# Fitting a nanobody to an actinomycete NIPSNAP domain

A surface that mixes hydrocarbon with charged and polar groups poses a double problem. A binder must cover the nonpolar parts closely, yet offer a partner to any polar group that it separates from water. The site considered here, on a NIPSNAP domain-containing protein from Actinomycetes, set leucines and a proline among carboxylates, threonines and a histidine. All structures and outcomes below were computed rather than measured, and real binding may differ.

Target sequence: MRIYQLRVYTLSTAEALERYRSIHYPRHLTSFPIFGIGVHGLWTDSSEAPRLYALLSFPADSDPAAVTDRYLASPELHADMEGFDTTAILEVTATRLTPAPGSPLV

Starting nanobody, 116 residues: EVQLVESGGGLVQPGRSLTLSCAASGFFISLLILGWYRQAPGKQRELVAAIANGRTNYADSVKGRFTISRDNAKNSIYLQMNSLRPEDTALYYCAAKFPWQKEPYWGQGTQVTVSS

Predicted starting complex, target first:
């Protein structure tokens, strides 16, 4: 079964969040599948902290850290992030999720 | 595979200049925080210079003498060291990281020795 991960990206400002979610994250929707990474949802929260939440999946029996490292070393990352000041991404956390019984996403 | 390979170290007399180079492979340096660190025998590794998104930062001990730069087309990082002093003697390391990462990727180091 696929491996699920909730990623939370903390941006330096609301402006940086808006650029990331509206310009750069949509490019990932084309590039992530090349690496077997599925994108299942993107959200912001109602709080004042500028955060982007992404529900991702990785191939069964893969190591998500290794898959991510391959993406981070790729020309796809370079193209996705063209024009974005990456120092505006202050933190990226990842929490592994296991589908509960009856989850519509397995 | 990510690699950083330093070159340009050597033995030089005080007051002379030296240019260190760091060739990166396995990633594109344009998106990273890039730096030069040094470690003298018996001392902790210390930041010498850093560059990110066109902004530079230098240790006080090297300001005005050292210049960090990068060439994204060659995927390479440079440290121009002018007016070298004996206290600049150290193993110099190239480092690169994404801003959100805790640990940088490190090179193996190149030795700089400044003595008369």
């Amino acid at each position: 079964m696929r491996i699920y991960q909730l990623r939370v990206y903390t941006l330096s400002t609301a402006e940086a969040l808006e650029r990331y979610r509206s310009i750069h994250y949509p490019r990932h929707l084309t590039s992530f599948p090349i690496f077997g990474i599925g994108v299942h949802g993107l959200w912001t929260d109602s709080s004042e902290a500028p955060r982007l939440y992404a529900l991702l999946s990785f191939p069964a029996d893969s190591d998500p850290a290794a898959v991510t490292d391959r993406y981070l070393a790729s020309p796809e990352l370079h193209a996705d992030m063209e024009g974005f000041d990456t120092t505006a991404i202050l933190e990226v956390t990842a929490t592994r999720l296991t589908p509960a019984p009856g989850s519509p996403l397995v | 595979e990510v690699q950083l390979v330093e070159s340009g170290g050597g033995l030089v007399q005080p007051g002379r200049s030296l240019t260190l180079s760091c060739a990166a492979s396995g990633f594109f340096i344009s998106l990273l925080i890039l730096g030069w660190y040094r470690q003298a025998p018996g001392k902790q590794r210390e930041l010498v210079a850093a560059i990110a998104n066109g902004r530079t930062n230098y240790a006080d001990s090297v300001k005005g003498r050292f210049t960090i730069s990068r060439d994204n087309a060659k995927n390479s990082i440079y440290l121009q060291m002018n007016s070298l002093r004996p206290e600049d003697t150290a193993l110099y390391y190239c480092a690169a990281k994404f801003p959100w990462q805790k640990e940088p990727y490190w090179g193996q180091g190149t030795q700089v020795t400044v003595s008369s």

Residues are numbered sequentially along each chain, not by an antibody scheme. At the start, the binder's CDR1 loop lay along the largely helical stretch from target S74 to T86, CDR2 met target D85 and T87, and CDR3 reached from target L72 to the strand carrying E91 and V92. Each candidate carried one or more swaps in the binder and was compared with the current lead, the best design up to that point.

## 1. K102E

The K102E swap lowered predicted affinity, and the starting design remained the lead. K102, in CDR3, had made no lasting contact with the target, and the glutamate variant could not be placed with confidence. Reversing a charge might be unfavorable near a site bearing acidic residues, but no contact established that explanation.

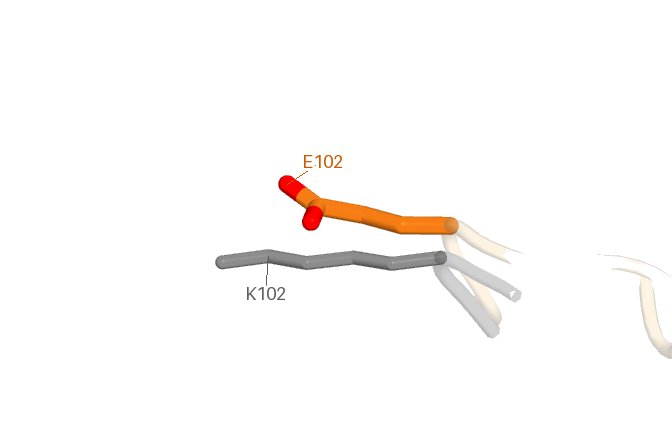
Close-up of K102E, with the old side chain gray and the new one orange; target residues, blue elsewhere, are too distant to be drawn. These views use one predicted model apiece and draw its polar contacts as dashes; the description keeps to bonds found in a majority of the models.

## 2. F27L

The F27L variant was predicted to be about as good a binder as the current lead, and was not kept. In CDR1, phenylalanine only grazed target L72 and A73, and leucine did the same. The ring apparently contributed little that a smaller hydrocarbon could not supply.

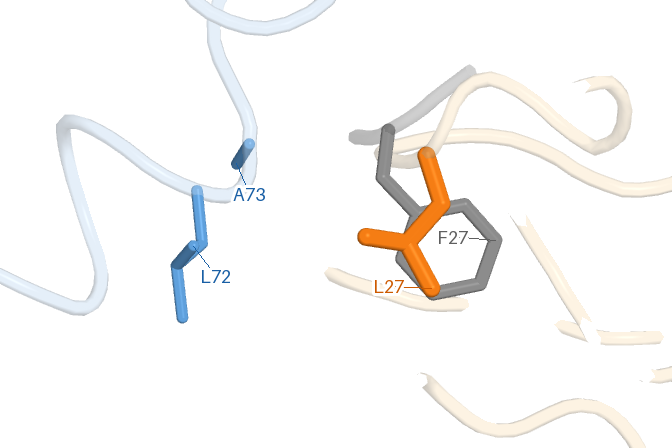
Close-up of F27L with target L72 and A73.

## 3. F27Y

Against the current lead, F27Y won on predicted binding by a wide margin. Where phenylalanine had merely brushed target L72 and A73, tyrosine settled against them and formed a hydrogen bond to target D69. Binder I33 also came to rest against target T87. Tyrosine adds only a hydroxyl, a good donor to a carboxylate, so that bond probably anchored the ring on the helix. The swap was carried forward.

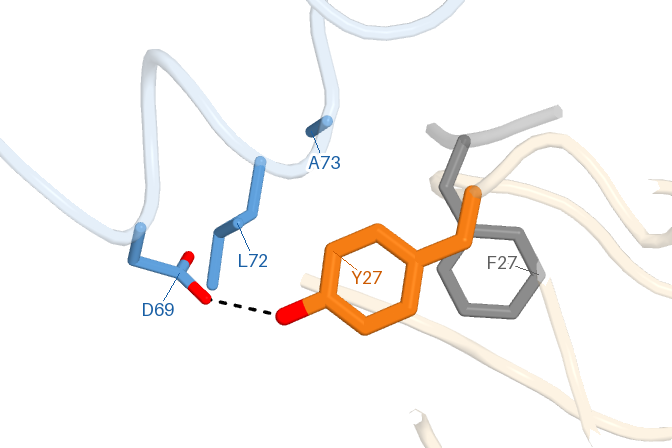
Close-up of F27Y with target D69, L72 and A73.

## 4. L34T

L34T produced tighter modelled binding than the current lead. Neither leucine nor the smaller, more polar threonine made a persistent target contact from this CDR1 position, so the contacts did not explain the gain. An indirect effect on loop shape was possible. The lead now carried F27Y/L34T.

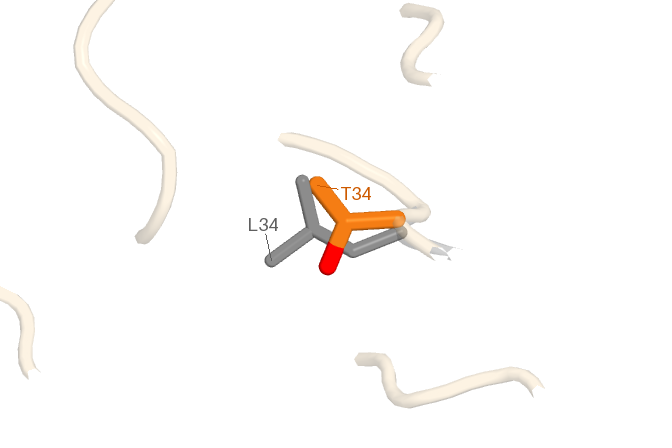
Close-up of L34T, with no target residue near enough to be drawn.

## 5. F28H

The model suggested that F28H left affinity far lower than before. In CDR1, F28 had covered target S74, P75 and H78, whereas histidine met only H78. Proline offers a good nonpolar surface for an aromatic face, and the smaller, more polar imidazole seemed a poor substitute on this patch. The lead kept F28.

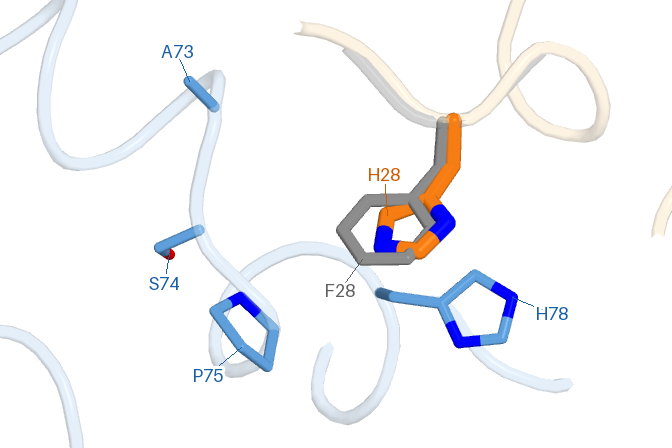
Close-up of F28H with target A73, S74, P75 and H78.

## 6. F28L

The F28L variant was computed to bind much less strongly than the current lead and was set aside. Like histidine, leucine retained target H78 but gave up S74 and P75. Hydrophobicity alone therefore appeared insufficient, and the breadth of the flat phenyl ring probably mattered.

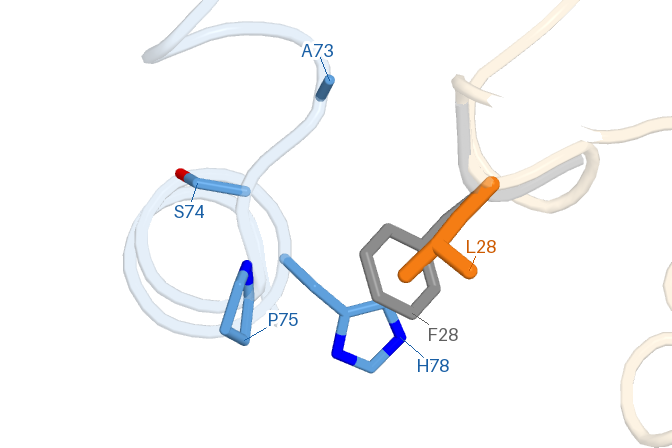
Close-up of F28L with target A73, S74, P75 and H78.

## 7. Y27F/N53G

Together, Y27F/N53G sharply lowered predicted affinity, and neither swap was kept. Position 27 lost its hydrogen bond to target D69 and its packing against L72 and A73, while a backbone hydrogen bond between the lead's framework residue E1 and target D69 also disappeared. In CDR2, N53 had lain against target D85 and hydrogen-bonded to it, but glycine scarcely reached it. Either swap could have been costly.

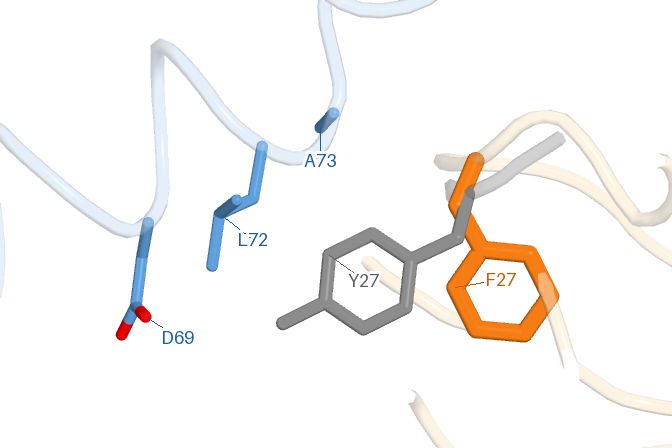
Close-up of Y27F with target D69, L72 and A73.

## 8. N53D

The N53D variant was a worse binder than the current lead in the prediction, so asparagine stayed. Aspartate still rested against target D85, but the hydrogen bond gave way to a close approach of negative charges. Because the side chains are nearly alike in shape, the loss most likely came from exchanging an amide donor for a repelling carboxylate.

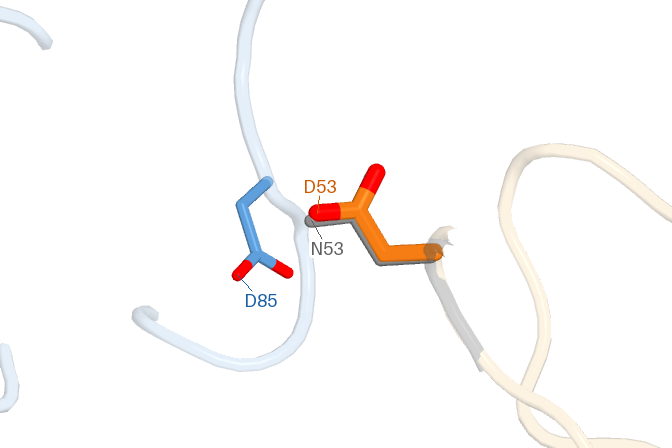
Close-up of N53D with target D85.

## 9. F28T/I33D

Against the current lead, F28T/I33D lost heavily on predicted binding and was dropped. Binder F28 had covered target S74, P75 and H78, and binder I33 had leaned on target T87. No reliable arrangement emerged for the variant, so its contacts were unknown. Both swaps removed nonpolar surface from CDR1, a plausible cost that could not be divided between them.

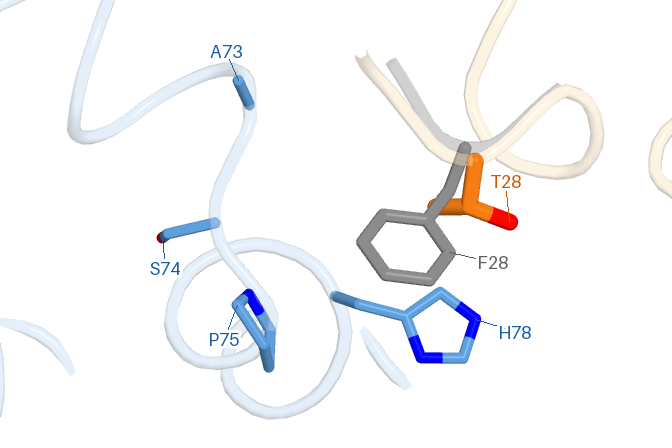
Close-up of F28T, with the variant laid onto the earlier design's pose, beside target A73, S74, P75 and H78.

## 10. Y27H/R55T

Y27H/R55T produced much looser modelled binding, leaving the lead unchanged. Histidine still lay against target L72 and A73 but made no hydrogen bond to D69, perhaps for lack of reach. In CDR2, R55 had formed a salt bridge with target D85 and a hydrogen bond to T87, and the short, neutral threonine kept neither. Binder F28 also slipped off target S74, and binder S30 lost its hydrogen bond to target H78. The effects of the swaps could not be separated.

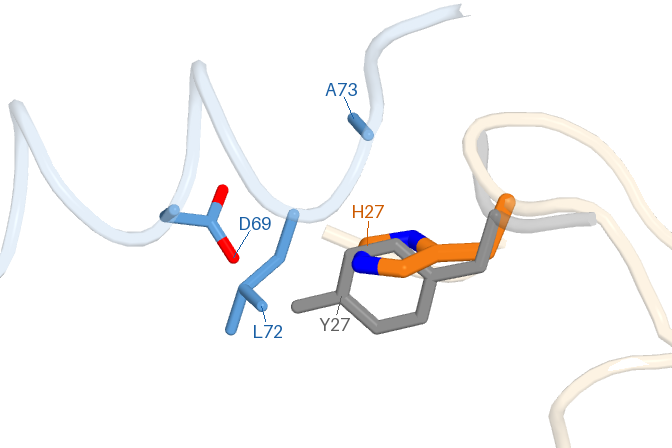
Close-up of Y27H with target D69, L72 and A73.

## 11. F28L/W100I

The model suggested that F28L/W100I left affinity far below that of the current lead, and the pair was discarded. W100, in CDR3, had spread its indole over target I89, E91 and V92, while binder F28 covered the patch around target P75. The variant's placement was too uncertain to describe. Since F28L alone had already brought a large predicted loss, this candidate did not reveal the worth of the tryptophan.

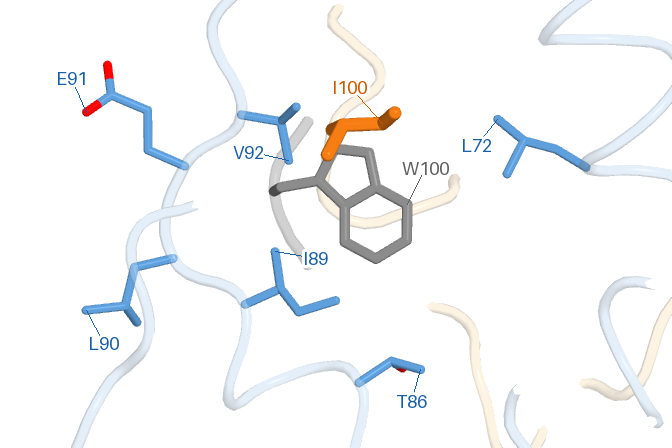
Close-up of W100I with target L72, T86, I89, L90, E91 and V92.

## 12. L31I/F98A

The L31I/F98A variant was expected to bind far less strongly than the current lead and was not adopted. In the lead, L31 nestled against target L77, H78 and T86, with a backbone hydrogen bond to T86, and F98 covered target L72 and L77. The new complex could not be modelled confidently. Moving one side chain's branch point while removing the other's ring may have uncovered the nonpolar area around target L77.

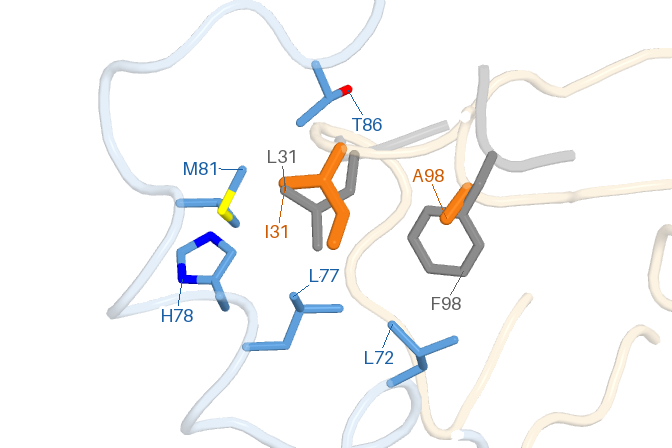
Close-up of L31I/F98A with target L72, L77, H78, M81 and T86.

## 13. Y27M

Y27M greatly lowered predicted affinity, and the lead kept its tyrosine. Methionine maintained packing against target L72 but lost A73 and the hydrogen bond to D69. The backbone bond between binder E1 and target D69 went as well. This single swap supported the inference that nonpolar bulk at position 27 could not replace a ring bearing a well-placed donor.

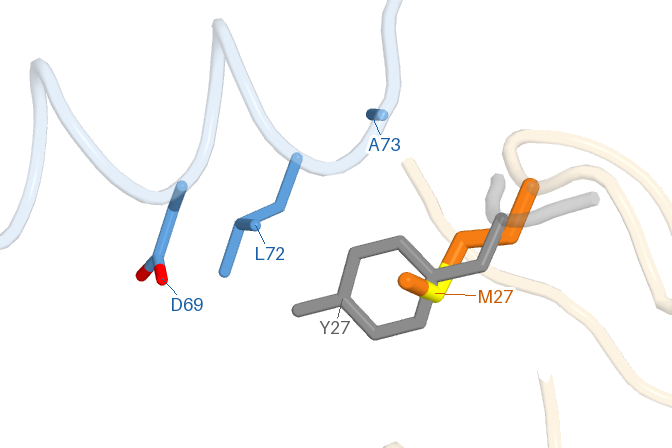
Close-up of Y27M with target D69, L72 and A73.

## 14. F98M

The F98M variant was predicted to be a much worse binder than the current lead and was passed over. From CDR3, phenylalanine had bridged target L72 and L77, whereas methionine engaged only L72. Both side chains are hydrophobic, so shape was the likelier cause: a narrow, flexible chain did not span the leucines as the rigid ring had.

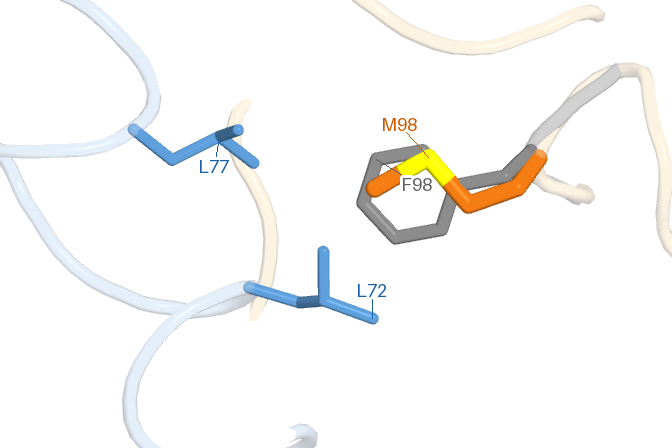
Close-up of F98M with target L72 and L77.

## 15. G26N

Against the current lead, G26N lost by a large margin on computed binding, and glycine was retained. Both residues only skimmed target A73, so the contacts left the result unexplained. Glycine permits backbone angles and tight spaces that other residues tolerate less well, and CDR1 may have needed that freedom next to its Y27.

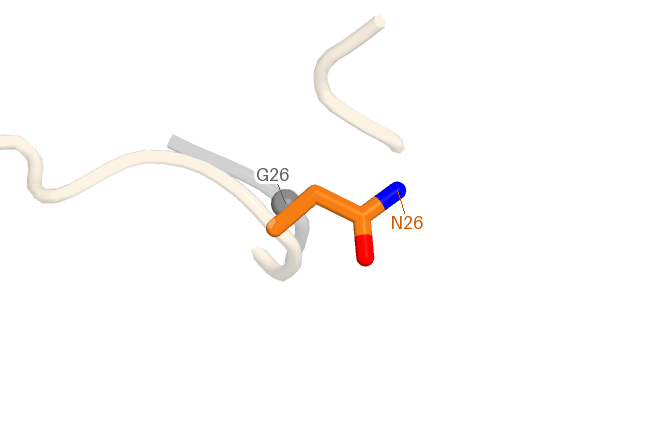
Close-up of G26N, with no target residue near enough to be drawn.

## 16. L31D

L31D produced far looser predicted binding and was not carried forward. Aspartate preserved the backbone hydrogen bond to target T86 and gained a hydrogen bond to H78, but leucine's packing against L77, H78 and T86 vanished. Binder F28 also lost touch with target S74. The new bond probably could not repay both the lost packing and the cost of stripping water from a carboxylate.

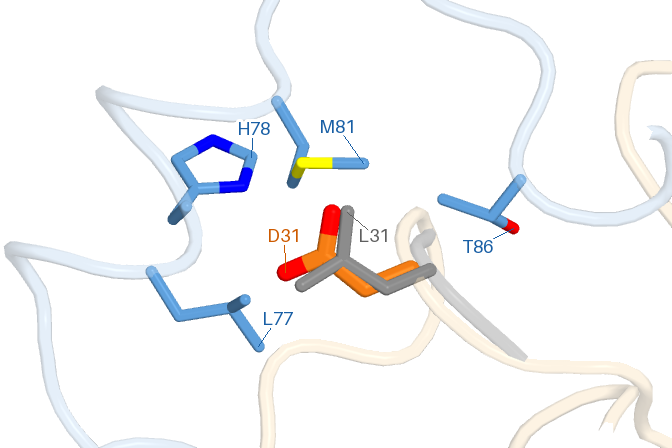
Close-up of L31D with target L77, H78, M81 and T86.

## 17. I29V/S30D

The model suggested that I29V/S30D left affinity higher than before, and this candidate became the lead. At CDR1 position 30, aspartate hydrogen-bonded to target H78 as serine had, and also pressed against it. Neither isoleucine nor valine at position 29 engaged the target steadily. A carboxylate suits a histidine partner, making S30D the more visible explanation, but I29V could have adjusted the loop and neither swap was tested alone.

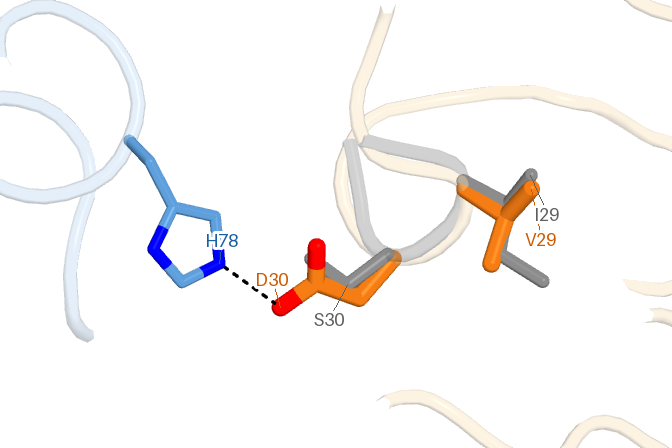
Close-up of I29V/S30D with target H78.

## 18. Y27L/R55S

The Y27L/R55S variant was computed to bind much less strongly than the current lead, which stood. Leucine only grazed target L72, losing tyrosine's hold on D69 and A73, and binder E1 lost its backbone bond to target D69. Serine replaced neither arginine's salt bridge to target D85 nor its hydrogen bond to T87. Polar links on separate loops went together, so their individual costs remained unknown.

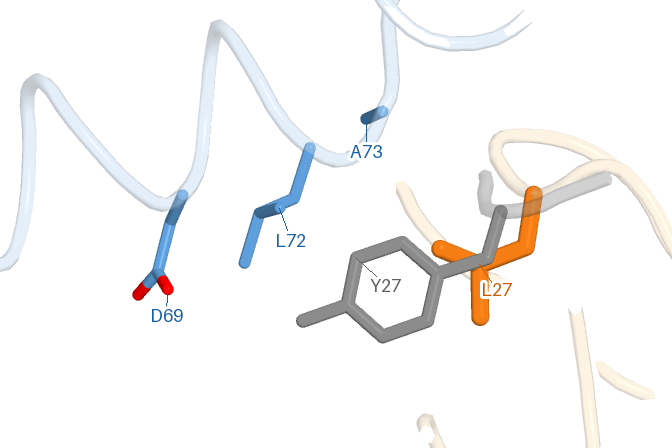
Close-up of Y27L with target D69, L72 and A73.

## The final design and the target's preferences

The best design overall carried F27Y/I29V/S30D/L34T, all in CDR1. It was predicted to bind far better than the start, and its interface was modelled with confidence.

Final sequence: EVQLVESGGGLVQPGRSLTLSCAASGYFVDLLITGWYRQAPGKQRELVAAIANGRTNYADSVKGRFTISRDNAKNSIYLQMNSLRPEDTALYYCAAKFPWQKEPYWGQGTQVTVSS

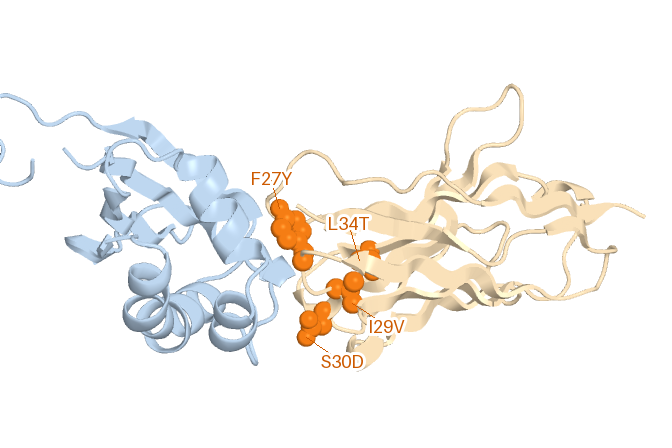
The whole final complex, with the target pale blue, the binder pale orange and the side chains that differ from the start shown as orange spheres.

The predictions favored broad nonpolar side chains over the target's helical surface: phenylalanine at binder position 28 for target S74, P75 and H78, leucine at 31 for target L77, H78 and T86, and phenylalanine at 98 across target L72 and L77. Binder P99 and W100 extended the interface over target T86 and T87 and onto the strand, though neither was varied alone.

They also favored matched partners for the target's polar groups. The clearest was tyrosine at binder position 27, which combined packing with a hydrogen bond to target D69. Binder N53 and R55 offered a donor and a positive charge to target D85, although R55 was changed only alongside position 27. Aspartate at 30, introduced with valine at 29, met target H78. Glycine at 26 and threonine at 34 were preferred for reasons the contacts did not show.

The changes to avoid, on these predictions, were smaller replacements for the binder's Y27, F28 and F98, a negative charge facing target D85, and a carboxylate in place of the leucine that covered target L77.